Interviewer: The target is the Myb-like DNA-binding domain-containing protein from Hexamita inflata.

Target sequence: MSVSNIKVQYLEIKEGQEKLIQKLDLILRQLSPDEKQKNVLWTETEHAKFLELVNKFGKNKLSEIAKNIPSKNVQQVASHAQKFFLRLGGWVRKNVDMSRANASEQISQYLTQHGLKGEGLKQVIVSFSDY

Starting binder: MSLRERLREEFEEIEEEFKETDKKFLKFKEENKGNPDAFGMIVELSINTQIIMALMEEVRKLLQ

Predicted starting complex, target first:
């Protein structure tokens, strides 16, 4: 399969996913209309709390994470999680040779350096290895 | 029909759209398994899938 064909399929899937995220965001805003507009910036303290909660509940428990960060709603937590995990995945793509025997160790070391441990570390390693 | 009923119907449509999009993603992942040119794409699409699933679960809970 040519590289240009792979890109066309990738962009089609990505576009579909982005449309779904947009539609879900609109539904959530309508289901929670009284929620105050909150500061979109993430402080170091808020990010540390986010990591603590990911490590406790797992990266996919966005509602549980948001309940424990009073300054953020679930959509803000989802956006933060997407940005954070995409950045980590980007580093793996640029720096890890997946054909090498030490690839899993490199990924684990990098994720640990960025505050992942326990359940959060396990889940993200699985996500990056499942290709 | 009520707002809540309309949103429930929209959510059901989103669930069907997700099944179709995820089917395309899973086929893409299988066809490109082990291909270094697709690694970053697969990681990105997998993260997006997991975000979608988590948001869908939150909507499902609020529509109960």
């Amino acid at each position: 399969m040519s590289v240009s064909n792979i890109k066309v399929q990738y962009l089609e899937i990505k576009e579909g996913q982005e449309k779904l995220i947009q539609k879900l965001d609109l539904i959530l805003r309508q289901l929670s209309p009284d929620e105050k507009q909150k500061n979109v910036l993430w402080t170091e303290t808020e990010h540390a709390k986010f990591l603590e909660l990911v490590n406790k509940f797992g990266k996919n428990k966005l509602s549980e994470i948001a309940k424990n960060i009073p300054s953020k709603n679930v959509q803000q937590v989802a956006s933060h999680a997407q940005k954070f995990f995409l950045r980590l995945g980007g580093w793996v793509r640029k720096n890890v040779d997946m054909s090498r025997a030490n690839a899993s160790e490199q990924i684990s070391q990098y994720l640990t350096q960025h505050g992942l441990k326990g359940e959060g570390l396990k889940q993200v390693i699985v996500s990056f290895s499942d290709y | 029909m009520s707002l809540r009923e309309r949103l429930r119907e929209e959510f059901e449509e989103i669930e069907e759209e997700f099944k179709e999009t995820d089917k395309k993603f899973l086929k893409f992942k299988e066809e490109n398994k082990g291909n270094p040119d697709a690694f970053g794409m697969i990681v990105e699409l997998s993260i997006n899938t997991q975000i979608i699933m988590a948001l869908m679960e939150e909507v499902r809970k609020l529509l109960q």

Designer: Every structure and binding outcome here is computed, not measured.

Interviewer: Could the binder edits Glu44→Lys + Gln50→Thr weaken the interaction?

Designer: Unlikely; predicted binding stays similar, so the starting design remains the incumbent. On the second helix, Lys44 loses glutamate's salt bridge to target Lys14 and hydrogen bond to target Tyr10, but still lies against both. Thr50 moves its hydrogen bond from target Lys59 to Asn60. A new backbone hydrogen bond between binder Gly34 and target Tyr131 may help compensate.

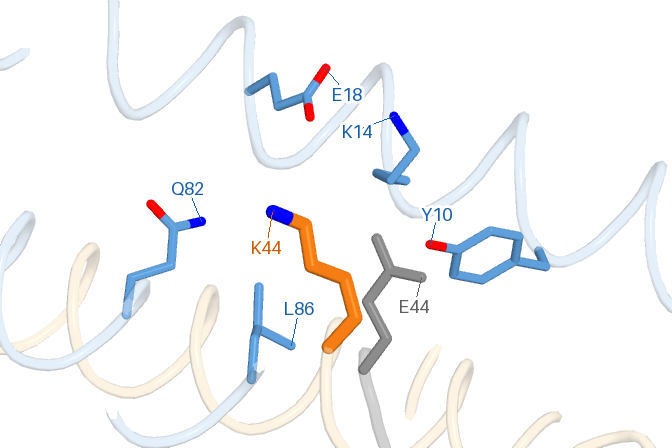
Glu44→Lys near target Tyr10, Lys14 and Leu86, with the old side chain gray, the new one orange and target residues blue. Here and below, any dashes link polar atoms that lie close in one sampled model; the description keeps to bonds found in a majority of the models.

Interviewer: Is binding lost with Glu31→Asp?

Designer: No, it's predicted to hold, and the incumbent stays. Glu31, on the first helix, rests against target Met1. The shorter aspartate finds no lasting partner, suggesting that this contact adds little.

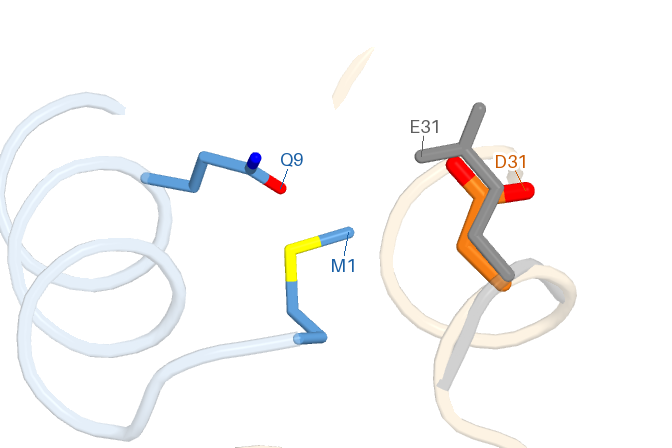
Glu31→Asp beside target Met1 and Gln9.

Interviewer: If Ile14→Thr + Phe28→Asp were built, would it beat the incumbent?

Designer: Probably not; they're predicted to be even, so neither edit is kept. Both shrink hydrophobic side chains on the first helix. Position 14 keeps target Leu24 but loses Lys23 and Ile27, while position 28 keeps target Gln9 and Ile13 but loses Ile6 and Tyr10. New contacts elsewhere, including binder Phe25 against target Ile13, may offset that.

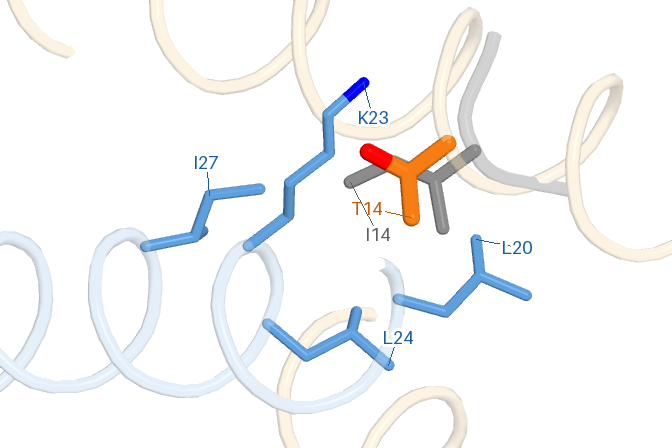
Ile14→Thr among target Leu20, Lys23, Leu24 and Ile27.

Interviewer: I need a binder at least as good as the incumbent. Does Lys29→Arg + Leu63→Phe clear that bar?

Designer: Yes, it matches the incumbent in prediction, without replacing it. Arg29 keeps the positive charge but loses lysine's salt bridge to target Asp130. Near the binder's end, Phe63 meets target Leu31 just as leucine does, so the larger ring gains no new partner.

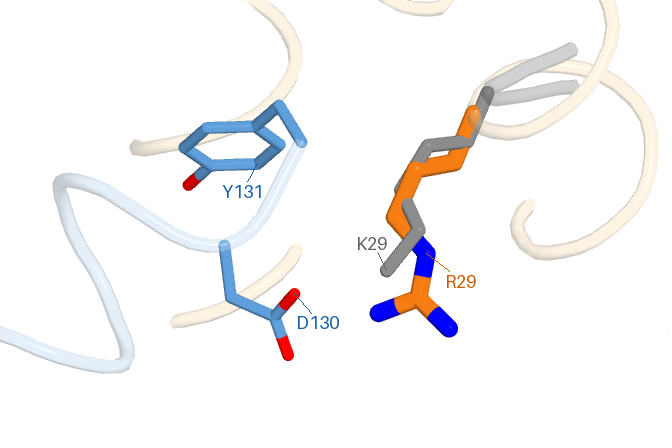
Lys29→Arg near target Asp130 and Tyr131.

Interviewer: Explain what Ile14→Val + Ile42→Val does to binding.

Designer: It leaves predicted binding about unchanged, and we keep both isoleucines. Each side chain loses one carbon. Val14 still reaches target Lys23 and Leu24, though not Ile27, and Val42 still touches target Tyr131. Slightly smaller hydrophobic groups appear sufficient.

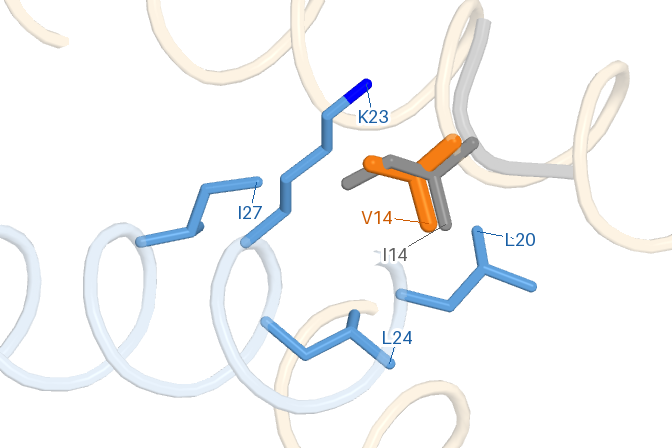
Ile14→Val facing target Lys23, Leu24 and Ile27.

Interviewer: Could Ala54→Ser weaken the interaction?

Designer: Unlikely; it should stay similar, leaving the incumbent in place. Serine retains alanine's contact with target Leu62 and adds a hydrogen bond to the backbone of target Asn60. That bond may merely repay the cost of taking a hydroxyl out of water.

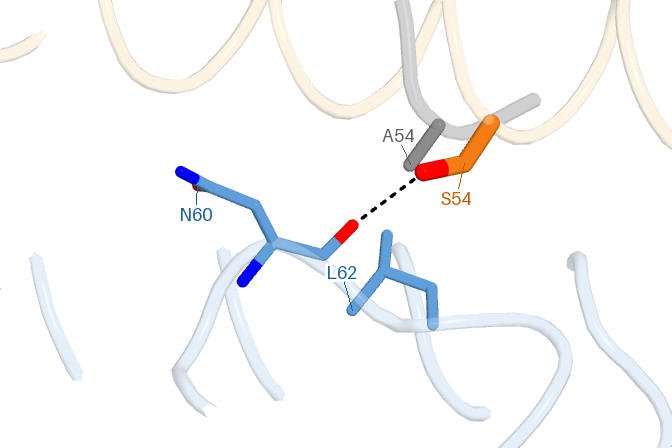
Ala54→Ser beside target Asn60 and Leu62.

Interviewer: Is binding lost with Lys24→Leu + Asn48→Leu?

Designer: No, the prediction preserves it, though neither edit goes forward. Binder Leu24 stays against target Ile13 but gives up the salt bridge to target Glu12. In the middle of the second helix, Leu48 still touches target Gln17 but cannot make asparagine's hydrogen bonds to it and to target Gln82. Burying greasy surface may make up for the polar bonds.

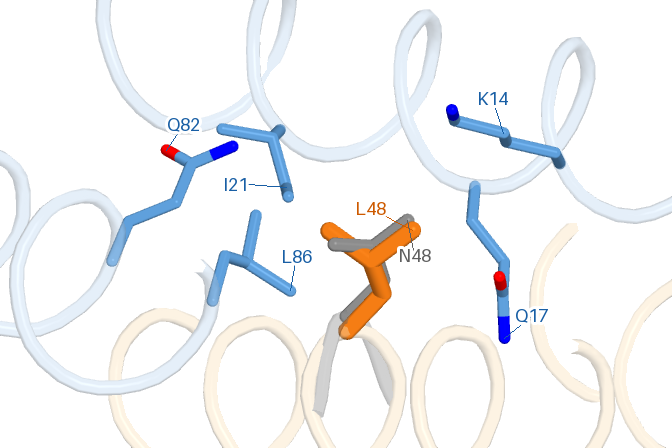
Asn48→Leu near target Gln17, Ile21 and Gln82.

Interviewer: Would Glu17→Thr + Ile52→Thr, once built, beat the incumbent?

Designer: Probably not; they're modelled as even, so the incumbent stands. Both threonines keep contact with target Leu20. However, position 17 loses its salt bridge to target Lys23, and position 52 loses target Gln17 and Ile21. The contacts don't explain why this costs so little.

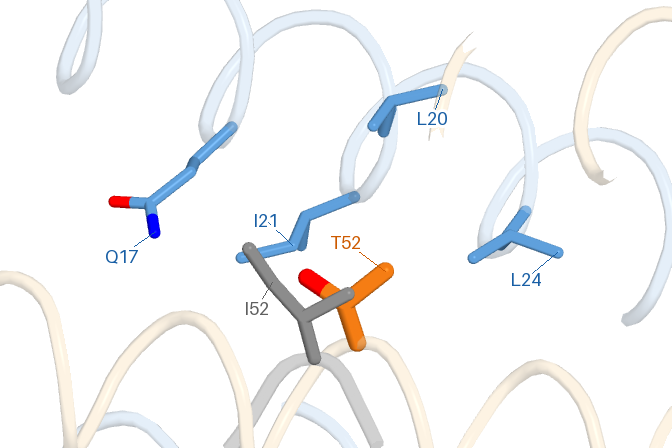
Ile52→Thr among target Gln17, Leu20 and Ile21.

Interviewer: Is Lys24→Arg at least as good as the incumbent?

Designer: Yes, it's an expected match, and lysine stays. Like leucine earlier, arginine touches target Ile13 without bridging to target Glu12. That salt bridge looks dispensable.

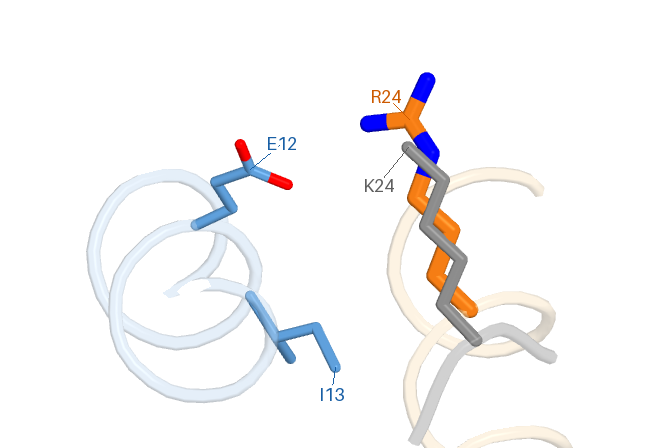
Lys24→Arg beside target Glu12 and Ile13.

Interviewer: Explain what Glu17→Gln does to binding.

Designer: It leaves computed binding much the same and isn't adopted. The neutral amide turns the salt bridge with target Lys23 into a hydrogen bond and slips off target Leu20. As threonine also suggested, this position doesn't seem to need a charge.

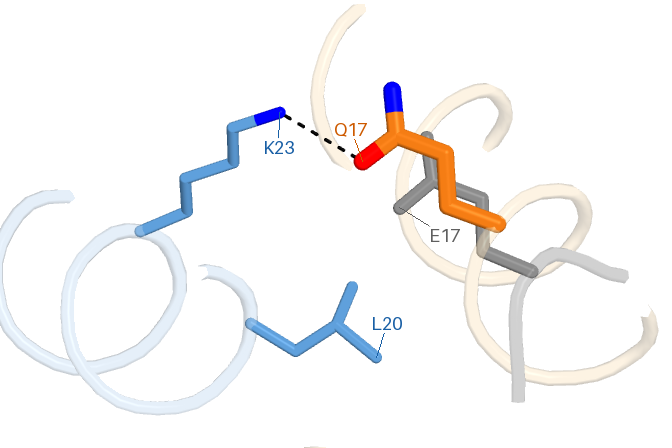
Glu17→Gln near target Leu20 and Lys23.

Interviewer: Could Phe28→Ser + Phe39→Glu weaken the interaction?

Designer: Unlikely; predicted binding is similar, and the incumbent holds. Ser28 replaces the ring's broad contact with a hydrogen bond to target Gln9. Glu39, at the start of the second helix, leaves target Val92 and Arg93 for Met98 while retaining Tyr131. Binder Phe25 again settles against target Ile13, perhaps covering for the missing ring at 28.

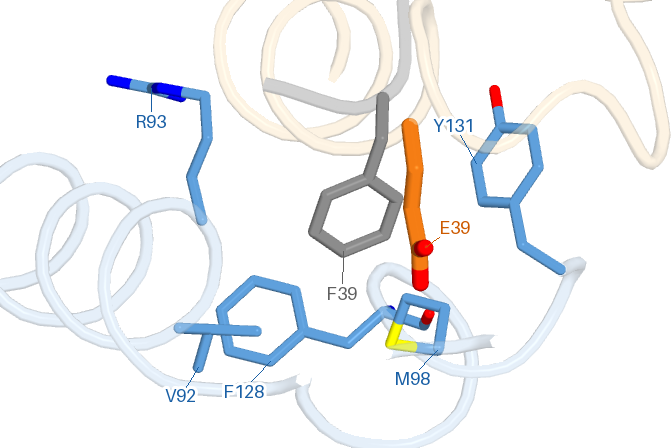
Phe39→Glu among target Val92, Arg93, Met98 and Tyr131.

Interviewer: Is binding lost with Gln50→Glu?

Designer: No, it's preserved in the prediction, and glutamine stays. The hydrogen bond to target Lys59 becomes a salt bridge, and contact with target Asn60 persists. Water may screen the new charge pair enough to cancel any gain.

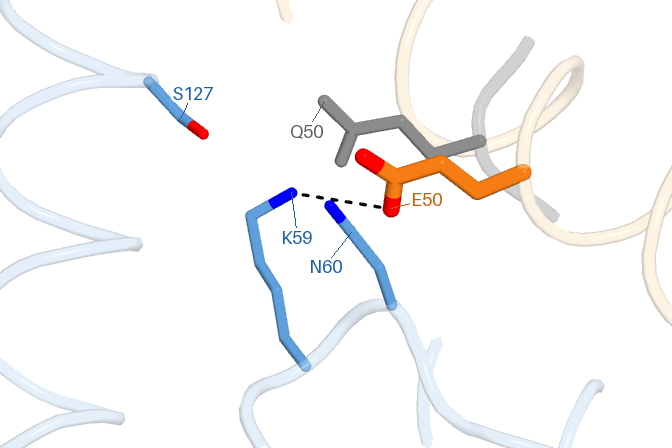
Gln50→Glu beside target Lys59 and Asn60.

Interviewer: Assuming Glu10→Asp were built, would it beat the incumbent?

Designer: Probably not; they're predicted to tie, so we keep glutamate. Either acid only grazes target Ile27 from the first helix. Binder Glu58 also loses its hydrogen bond to target Ser63, with no evident penalty.

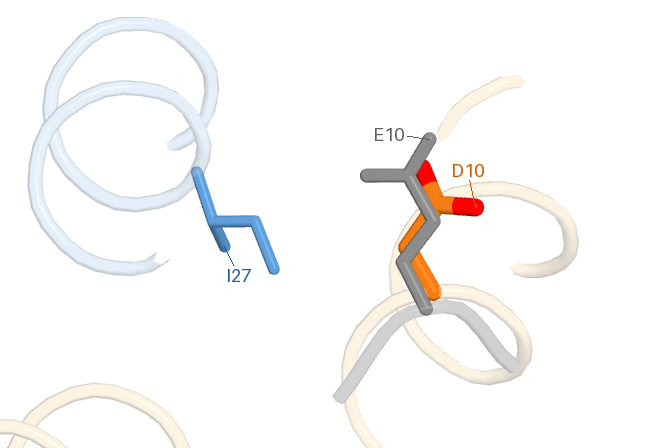
Glu10→Asp near target Ile27.

Interviewer: I need to at least match the incumbent. Does Asn32→Asp + Glu58→Tyr do that?

Designer: Yes, it surpasses it in predicted binding and becomes the new incumbent. Asn32 only brushes target Met1 and Ile6, whereas Asp32 sits against Ile6. Late in the second helix, Tyr58 gives up glutamate's hydrogen bond to target Ser63 and lies against target Leu28, Ser63 and Val74. An aromatic ring plausibly suits that largely hydrophobic patch better than a charge does. A close approach between two positive charges, binder Lys61 and target Lys67, also disappears, but it does so in several tied rounds too. Because the edits arrive together, neither can take the credit alone.

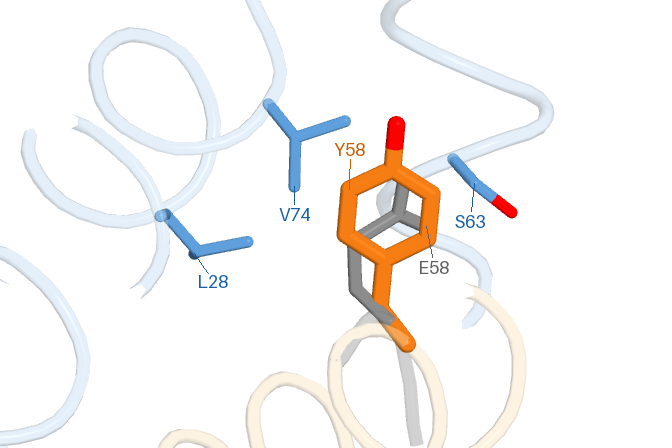
Glu58→Tyr among target Leu28, Ser63 and Val74.

Interviewer: Explain what Met41→Glu does on top of those edits.

Designer: It enhances predicted binding and joins the incumbent. Early in the second helix, methionine touches target Ile6, Lys7 and Tyr10. Glutamate keeps only Tyr10, while binder Ala38 takes up contact with Ile6. The acid may suit the nearby positive charges of target Lys7 and Arg93, but no salt bridge appears, so that is only an inference.

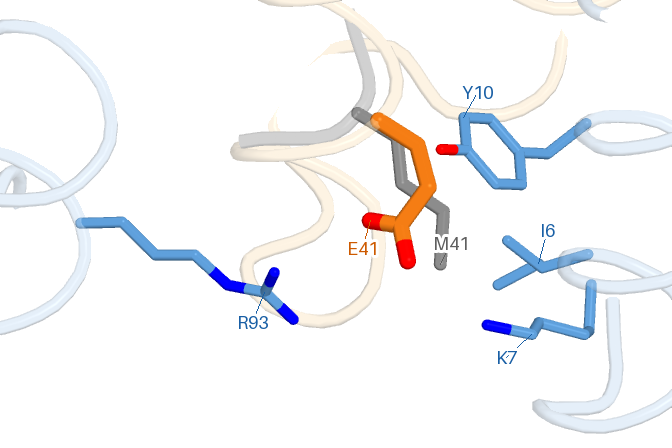
Met41→Glu near target Ile6, Lys7, Tyr10 and Arg93.

Interviewer: Could Gly40→Ala + Glu41→Gln weaken the interaction?

Designer: Yes, it likely does, so the incumbent keeps Gly40 and Glu41. Alanine presses against target Arg93, which glycine hardly reaches, and glutamine keeps the contact with target Tyr10. Farther away, binder Glu10 loses touch with target Ile27. Removing the charge or crowding Arg93 could be responsible, and this pair can't separate the two.

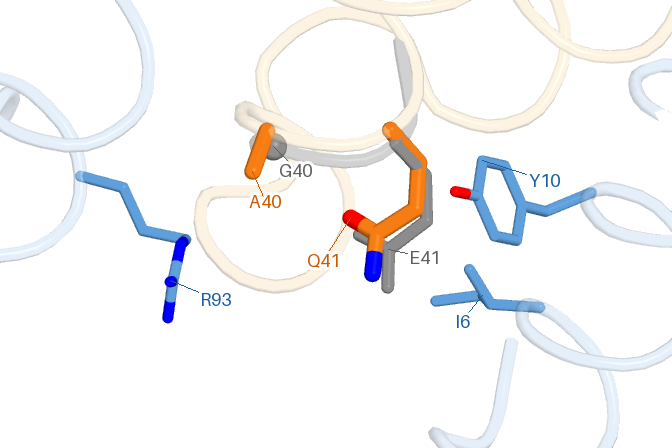
Gly40→Ala + Glu41→Gln beside target Ile6, Tyr10 and Arg93.

Interviewer: Which design is best overall?

Designer: The one carrying Asn32→Asp + Met41→Glu + Glu58→Tyr. It is predicted to bind far better than the start, with a confidently modelled interface.

Final binder: MSLRERLREEFEEIEEEFKETDKKFLKFKEEDKGNPDAFGEIVELSINTQIIMALMEYVRKLLQ

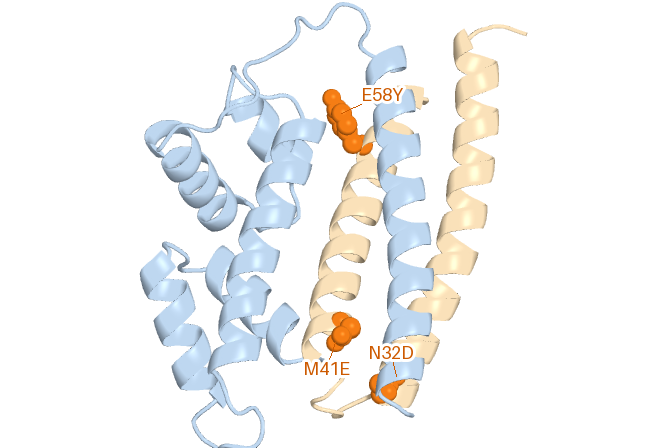
The final complex, with the target pale blue, the binder pale orange and side chains that differ from the start as orange spheres.

Interviewer: What does this target want from a binder?

Designer: The predictions favor two helices laying hydrophobic side chains along the target's helix from Ile6 to Leu31. Binder Leu7, Phe11, Ile14, Phe18, Leu45, Ile52, Met56, Val59 and Leu62 cover that stripe, while Val43 meets target Phe128 and Ile47 meets target Phe85 and Leu86. Most of these are never edited, so their role is inferred from contacts, and 14 and 52 tolerate smaller residues.

Binder Glu44, Asn48 and Thr49 supply hydrogen bonds around target Tyr10, Gln17 and Gln82, although 44 and 48 accept substitutes in paired edits. Reworking the polar contacts at 17, 24, 50 or 54 brings no predicted gain.

The favored changes are glutamate at 41 and, as a pair, aspartate at 32 with tyrosine at 58 against target Leu28 and Val74. The predictions argue against returning to methionine at 41, and against combining alanine at 40 with glutamine at 41.